Nanobody variants against an anti-sigma factor antagonist

The target is an anti-sigma factor antagonist from Bacteroidia.

Target sequence: MNIETKQVNSITIMKLGETNRLYALNANIAKEKMNEFLSQPKSRLIVDFEEISFIDSSGFGALLSALKTSKEHKSFIKLCNINKDVMELIELMQLDSIFDILQDQTACINSFSSVE

Starting nanobody sequence: QWQLVESGGGLVQAGGSLRLSCTASGFAVEDARMGWYRQTAGNEREWVAFIYFEDFTNYADSVEGRFTISRDNAKNTVYLQMNSLKPEDTAVYYCAAAAFDGRTGKWFYYWGQGTPVTVSS

Every structure and binding outcome described here is a computational prediction, not a measurement.

Summary for R33->V in the binder's CDR1: a neutral change in predicted binding. R33 hydrogen-bonds to the backbone of target L92 and rests against target M93. Valine gives up the bond but still touches M93, and binder N58 gains a bond to the backbone of target Q94, which may offset the loss. The starting design remains the parent, the best design so far, on which each mutant is built.

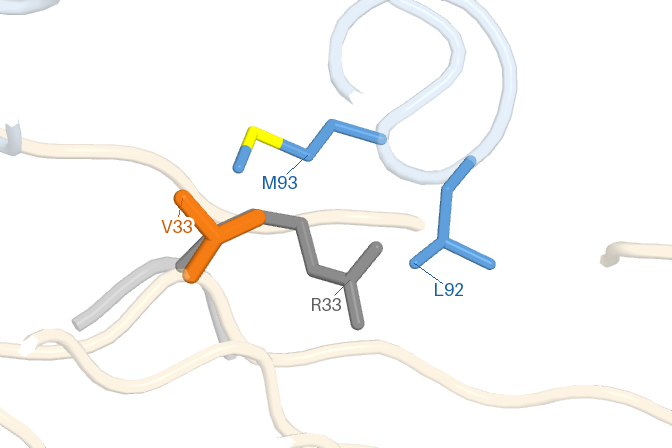
R33->V beside target L92 and M93, with the old side chain in gray, the new one in orange and target residues in blue. Here and below, any dashes link polar atoms that lie close in one sampled model; some don't hold up in repeat predictions, and the text doesn't count them.

For the R33->W + F50->W + F53->A mutant, we'd expect binding to be weaker than the parent's. W33 spreads over target F60, M93 and L95, and W50 in CDR2 touches target M93 as well as Q94. However, A53 loses the hold that phenylalanine has on target S57, F60, L64 and M93. The added rings apparently do not replace the missing one, though the three swaps cannot be judged separately.

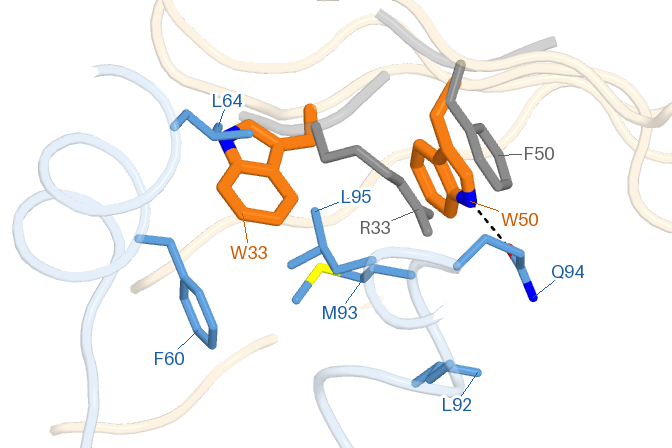
R33->W and F50->W with target F60, L64 and L92 through L95.

After R33->V + W107->N, the modelled affinity for the target is lower. W107 in CDR3 lies across target F54, D56, S57, F60, L89 and M93 and hydrogen-bonds to the backbone of target I55. The small, polar asparagine reaches only target F54 and L89. Since R33->V alone is neutral on this parent, losing the broad indole ring is the likely cause.

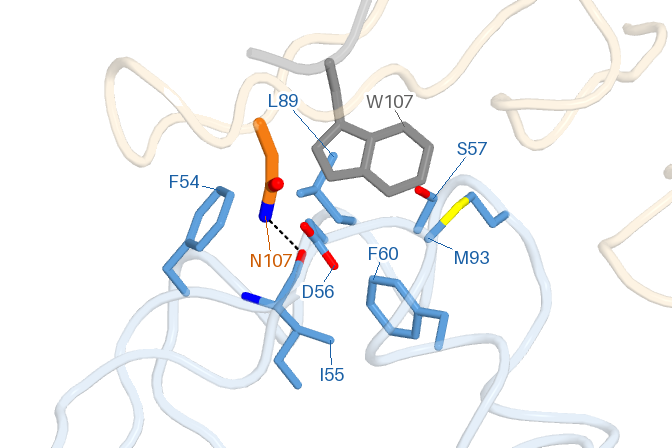
W107->N with target F54 through S57, F60, L89 and M93.

Y52->E is expected to weaken binding greatly. This CDR2 tyrosine sits against target L64, L95 and I98 and hydrogen-bonds to the target backbone at M93 and Q94. Glutamate retains only the L64 contact. It probably suffers both from the lost interactions and from bringing a charge next to hydrophobic side chains.

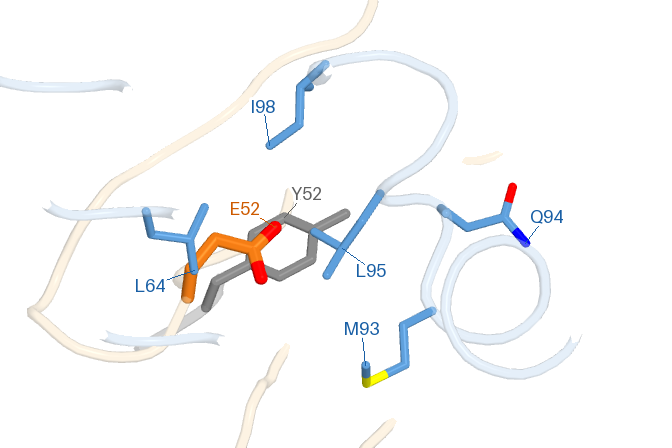
Y52->E with target L64, M93, Q94, L95 and I98.

Summary for D31->F + E54->Q: a predicted setback. D31 in CDR1 only grazes target S57, and phenylalanine there finds no lasting partner. In CDR2, position 54 trades a faint contact with target K68 for equally faint ones with target G61 and S65. These marginal contacts do not explain the decline.

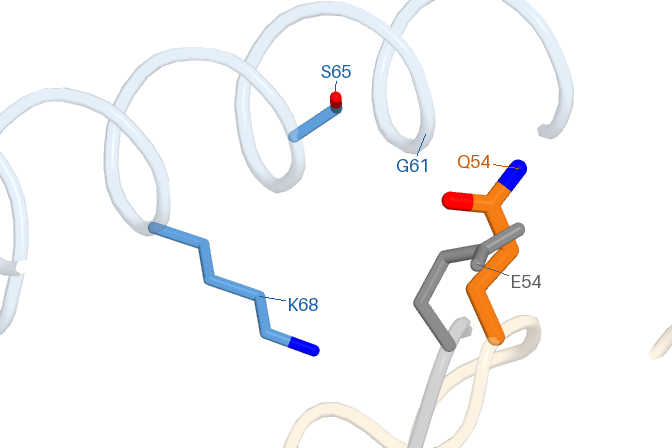
E54->Q with target G61, S65 and K68.

For the F56->V + G102->R mutant, we'd expect stronger binding than the parent's. F56 in CDR2 touches target L64, L67 and I98, whereas the smaller valine sits against target L64 and K68. In CDR3, G102 has no stable contact, and arginine just reaches target S57 and S58. Binder W107 loses its contact with target F54. A better fit along the target helix or the arginine's longer reach could account for the gain, but neither is isolated. Both swaps are carried into the new parent.

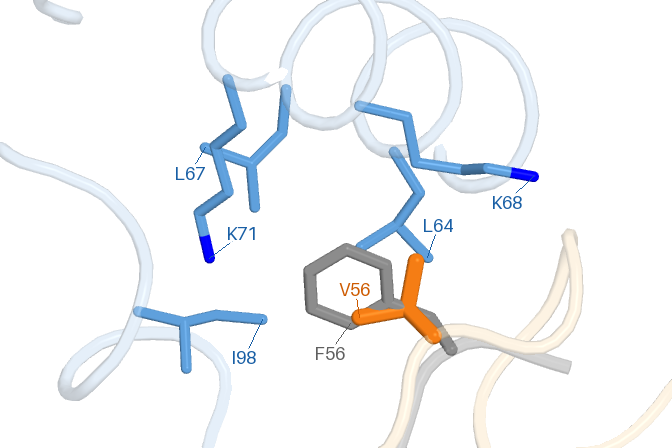
F56->V with target L64, L67, K68, K71 and I98.

After A32->V, the predicted affinity is much lower. A32 in CDR1 makes no lasting contact with the target, and the mutant cannot be placed on the target reliably, so there are no new contacts to compare. One possibility is that the branched valine crowds the binder's own loops and disturbs their shape.

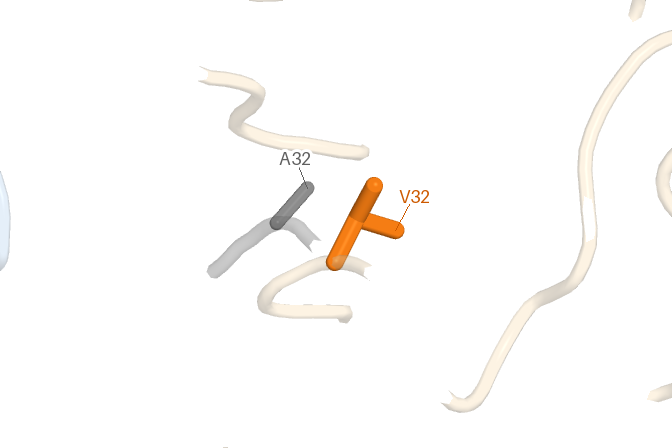
A32->V, with no target residue near enough to be drawn.

R33->W + V56->L + N58->Y is expected to weaken binding sharply. W33 gives up the backbone bond to target L92 and presses against target S57, F60, L64, M93 and L95. L56 loses valine's contacts with target L64 and K68. In this parent, N58 in CDR2 hydrogen-bonds to target S97 and touches target I98, while tyrosine lies on target L64, L67 and I98 without that bond. The whole binder shifts, and its Y52 loses both target L64 and the bond to target Q94. The extra bulk may push it out of a better arrangement.

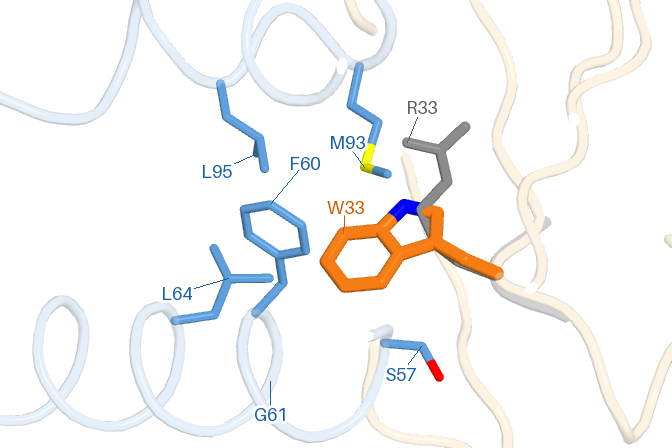
R33->W with target S57, F60, G61, L64, M93 and L95, the old binder overlaid on the new pose.

Summary for Y52->K: a large predicted setback. The mutant has no dependable placement on the target, so the lysine's contacts are unknown. Charges of both signs now fare badly here, which suggests that target L64, L95 and I98 favor an uncharged ring, with the neighboring target backbone available for hydrogen bonds.

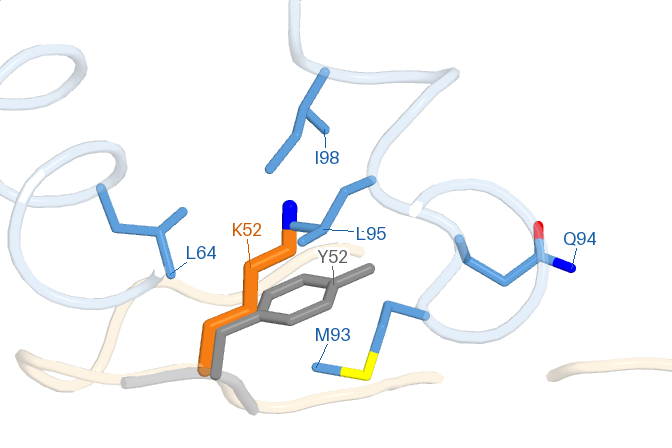
Y52->K, overlaid on the earlier design's pose, with target L64, M93, Q94, L95 and I98.

For the Y109->K mutant, we'd expect binding on par with the parent's. Both side chains at this CDR3 position lean on target L92, and the lysine's hydrocarbon stem can plausibly stand in for the ring. Binder W107 also picks up target L92, while binder N58 loses its bond to target S97. The parent keeps its tyrosine.

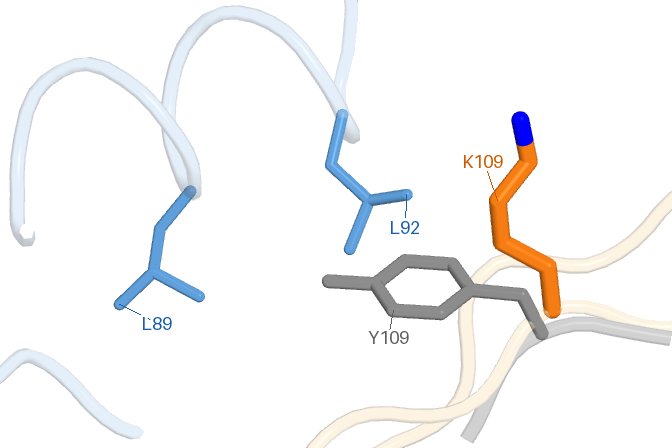
Y109->K with target L89 and L92.

After E54->Q alone, the computed affinity is about the same. In this parent, E54 touches target G61, L64 and S65, and its backbone hydrogen-bonds to target K68. Glutamine keeps the L64 contact and the bond, which needs no particular side chain, and binder framework residue W47 gains a bond to target Q94. The swap is not kept. It hints that D31->F caused the earlier paired setback, although the parent has changed since then.

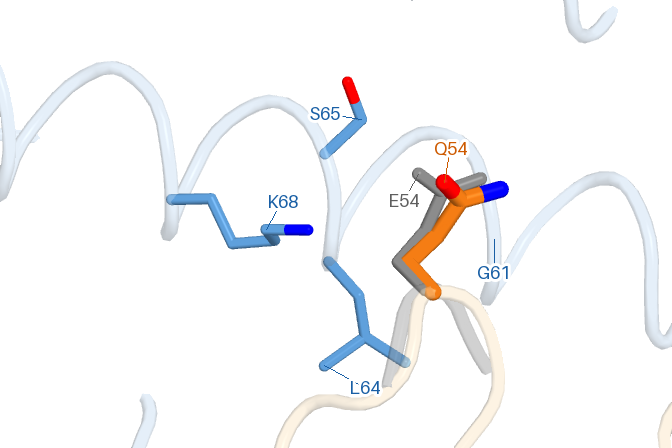
E54->Q with target G61, L64, S65 and K68.

N58->V + G105->L + W107->V is expected to weaken binding severely. V58 loses asparagine's contacts with target S97 and I98. L105 in CDR3 settles against target F54, which glycine only skims. V107 touches just target L92 and M93, giving up most of the tryptophan's footprint and its bond to target I55. Binder R33 also leaves target L92 and M93 to bond with Q94. The result fits a need for a large ring at position 107, but the other swaps may share the cost.

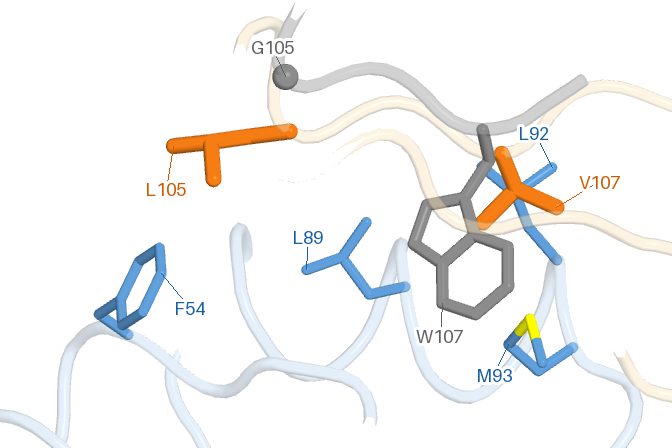
W107->V and G105->L with target F54, L89, L92 and M93, the old binder overlaid on the new pose.

Summary for R33->I + E54->Q + V56->L: little change in predicted binding. I33 stays on target M93, and the bond to the backbone of target L92 passes from binder R33 to binder Y37. Q54 retains target S65 and its backbone bond to target K68, while L56 keeps target L64 but loses K68. Small losses and gains seem to balance, and the parent stands.

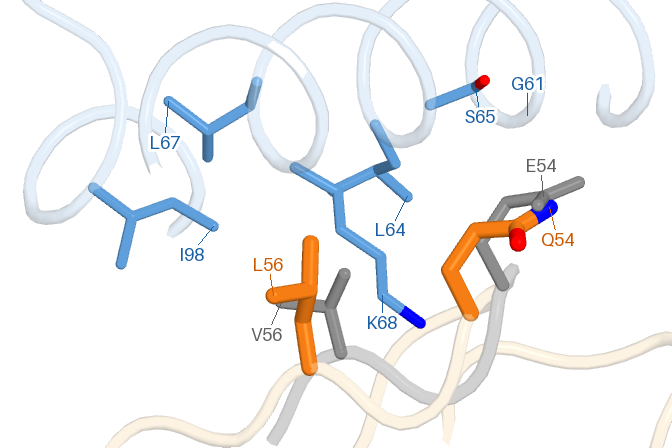
E54->Q and V56->L with target G61, L64, S65, L67, K68 and I98.

For R33->V on the current parent, we'd expect binding to be stronger. Valine again drops the bond to target L92 and keeps target M93. Binder Y52 gains contact with M93 as binder F53 loses it, and binder W47 bonds to target Q94. A compact hydrophobic residue may let its neighbors settle around the methionine. The same swap is neutral in the starting design, so the benefit seems to depend on the background, for reasons the contacts leave unclear. This mutant becomes the parent.

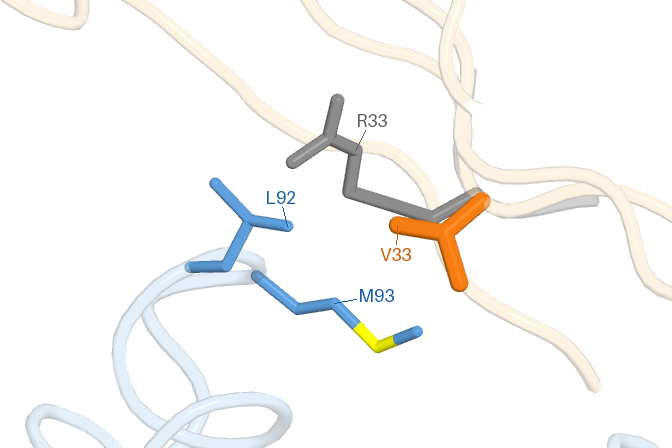
R33->V with target L92 and M93.

After E30->S + A98->I + G105->E, the predicted affinity is higher. Position 30 in CDR1 has no stable target contact with either residue. In CDR3, A98 scarcely reaches target M93, whereas isoleucine fits against both L92 and M93. E105 replaces glycine's glancing contact with target F54 with a salt bridge to target R21. Fuller hydrophobic packing and the charge pair are both plausible contributors, though no swap is tested alone. All three pass into the new parent.

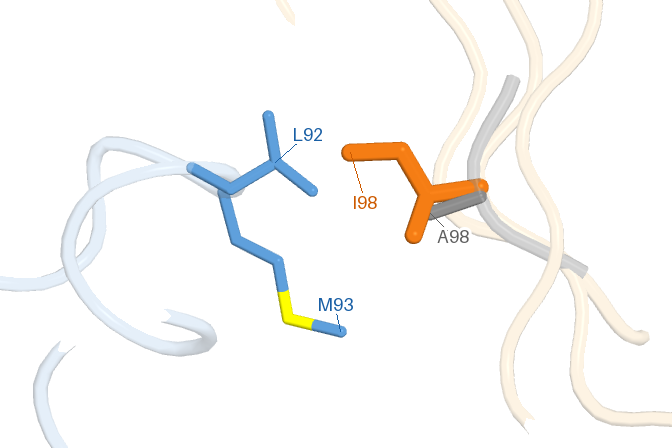
A98->I with target L92 and M93.

R102->F is expected to leave binding much as it is. In this parent, R102 forms a salt bridge with target D56 and a hydrogen bond with target S57. Phenylalanine can make neither and only brushes target A24, D56, S57 and S58. The arginine's bonds may be worth little overall, perhaps because water competes for them. The parent retains R102.

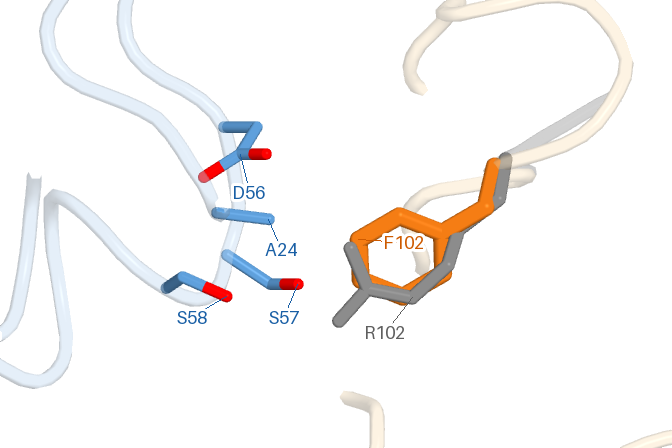
R102->F with target A24, D56, S57 and S58.

Summary for V33->I + I98->Y + W107->K in the binder: a setback for predicted binding. I33 still touches target M93, and Y98 still touches target L92 and M93. K107, however, holds only target L89, losing the bond to target I55 and the contacts with target D56, S57, F60 and M93. Position 107 is again the likeliest cause, since a thin, charged chain covers this surface poorly, but it is not isolated.

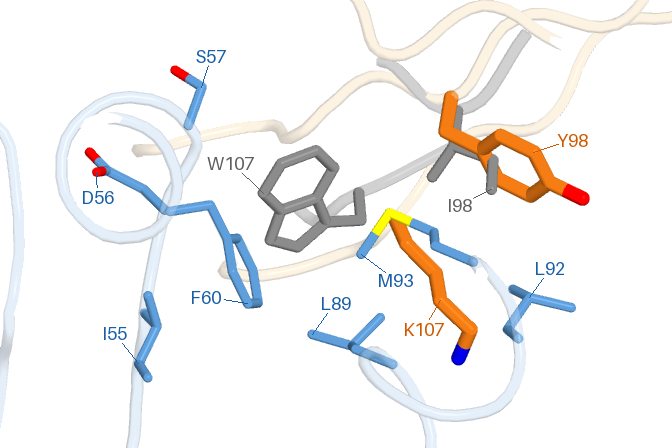
W107->K and I98->Y with target I55, D56, S57, F60, L89, L92 and M93.

For the F50->L + F53->D mutant, we'd expect far weaker binding than the parent's. F50 rests on target M93 and Q94, while leucine only skims target L64, L95 and I98. F53 covers target S57, F60 and L64, while aspartate makes no lasting contact. The binder shifts, pulling its V33 off target M93 and its Y52 off target L64. Removing two rings and adding a charge probably suits this largely hydrophobic face badly, though each swap's share is unknown.

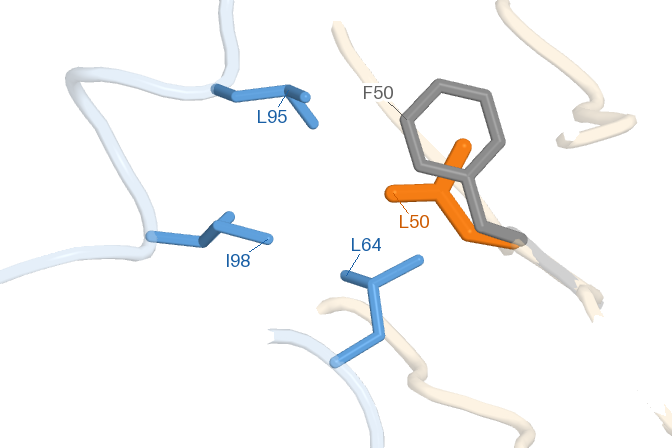
F50->L with target L64, L95 and I98, the old binder overlaid on the new pose.

The best design overall carries E30->S + R33->V + F56->V + A98->I + G102->R + G105->E. It is predicted to bind far better than the starting design, and its interface is modelled with confidence.

Final nanobody sequence: QWQLVESGGGLVQAGGSLRLSCTASGFAVSDAVMGWYRQTAGNEREWVAFIYFEDVTNYADSVEGRFTISRDNAKNTVYLQMNSLKPEDTAVYYCAAIAFDRRTEKWFYYWGQGTPVTVSS

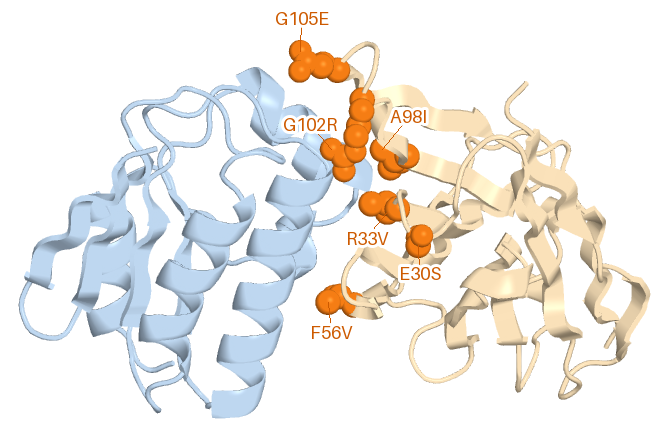
The whole final complex, with the target in pale blue, the binder in pale orange and side chains that differ from the start as orange spheres.

The predictions favor a binder that covers the target's hydrophobic helical surface, around F60, L64, L89, L92, M93, L95 and I98, with aromatic side chains. The clearest case is binder Y52, which combines ring packing with a hydrogen bond to the target backbone. Binder W107 does the same at target I55 and its surroundings, and every mutant lacking it fares worse. Binder F50 and F53 also appear worth keeping, although they are only ever changed together.

Around these rings, the predictions favor modest aliphatic residues on the binder: valine at 33 and isoleucine at 98 against target M93, and valine at 56 against target L64 and K68. At the polar edges, the favored design pairs binder N58 with target Q94 and S97, binder E105 with target R21, and binder R102 with target D56. Of the retained swaps, only R33->V shows a predicted benefit by itself, and binder positions 54, 102 and 109 each tolerate a substitution. The changes to avoid, on these predictions, are a charge at binder position 52, valine in place of binder A32, and combinations that remove the rings at binder 53 or 107 or put tryptophan at binder 33.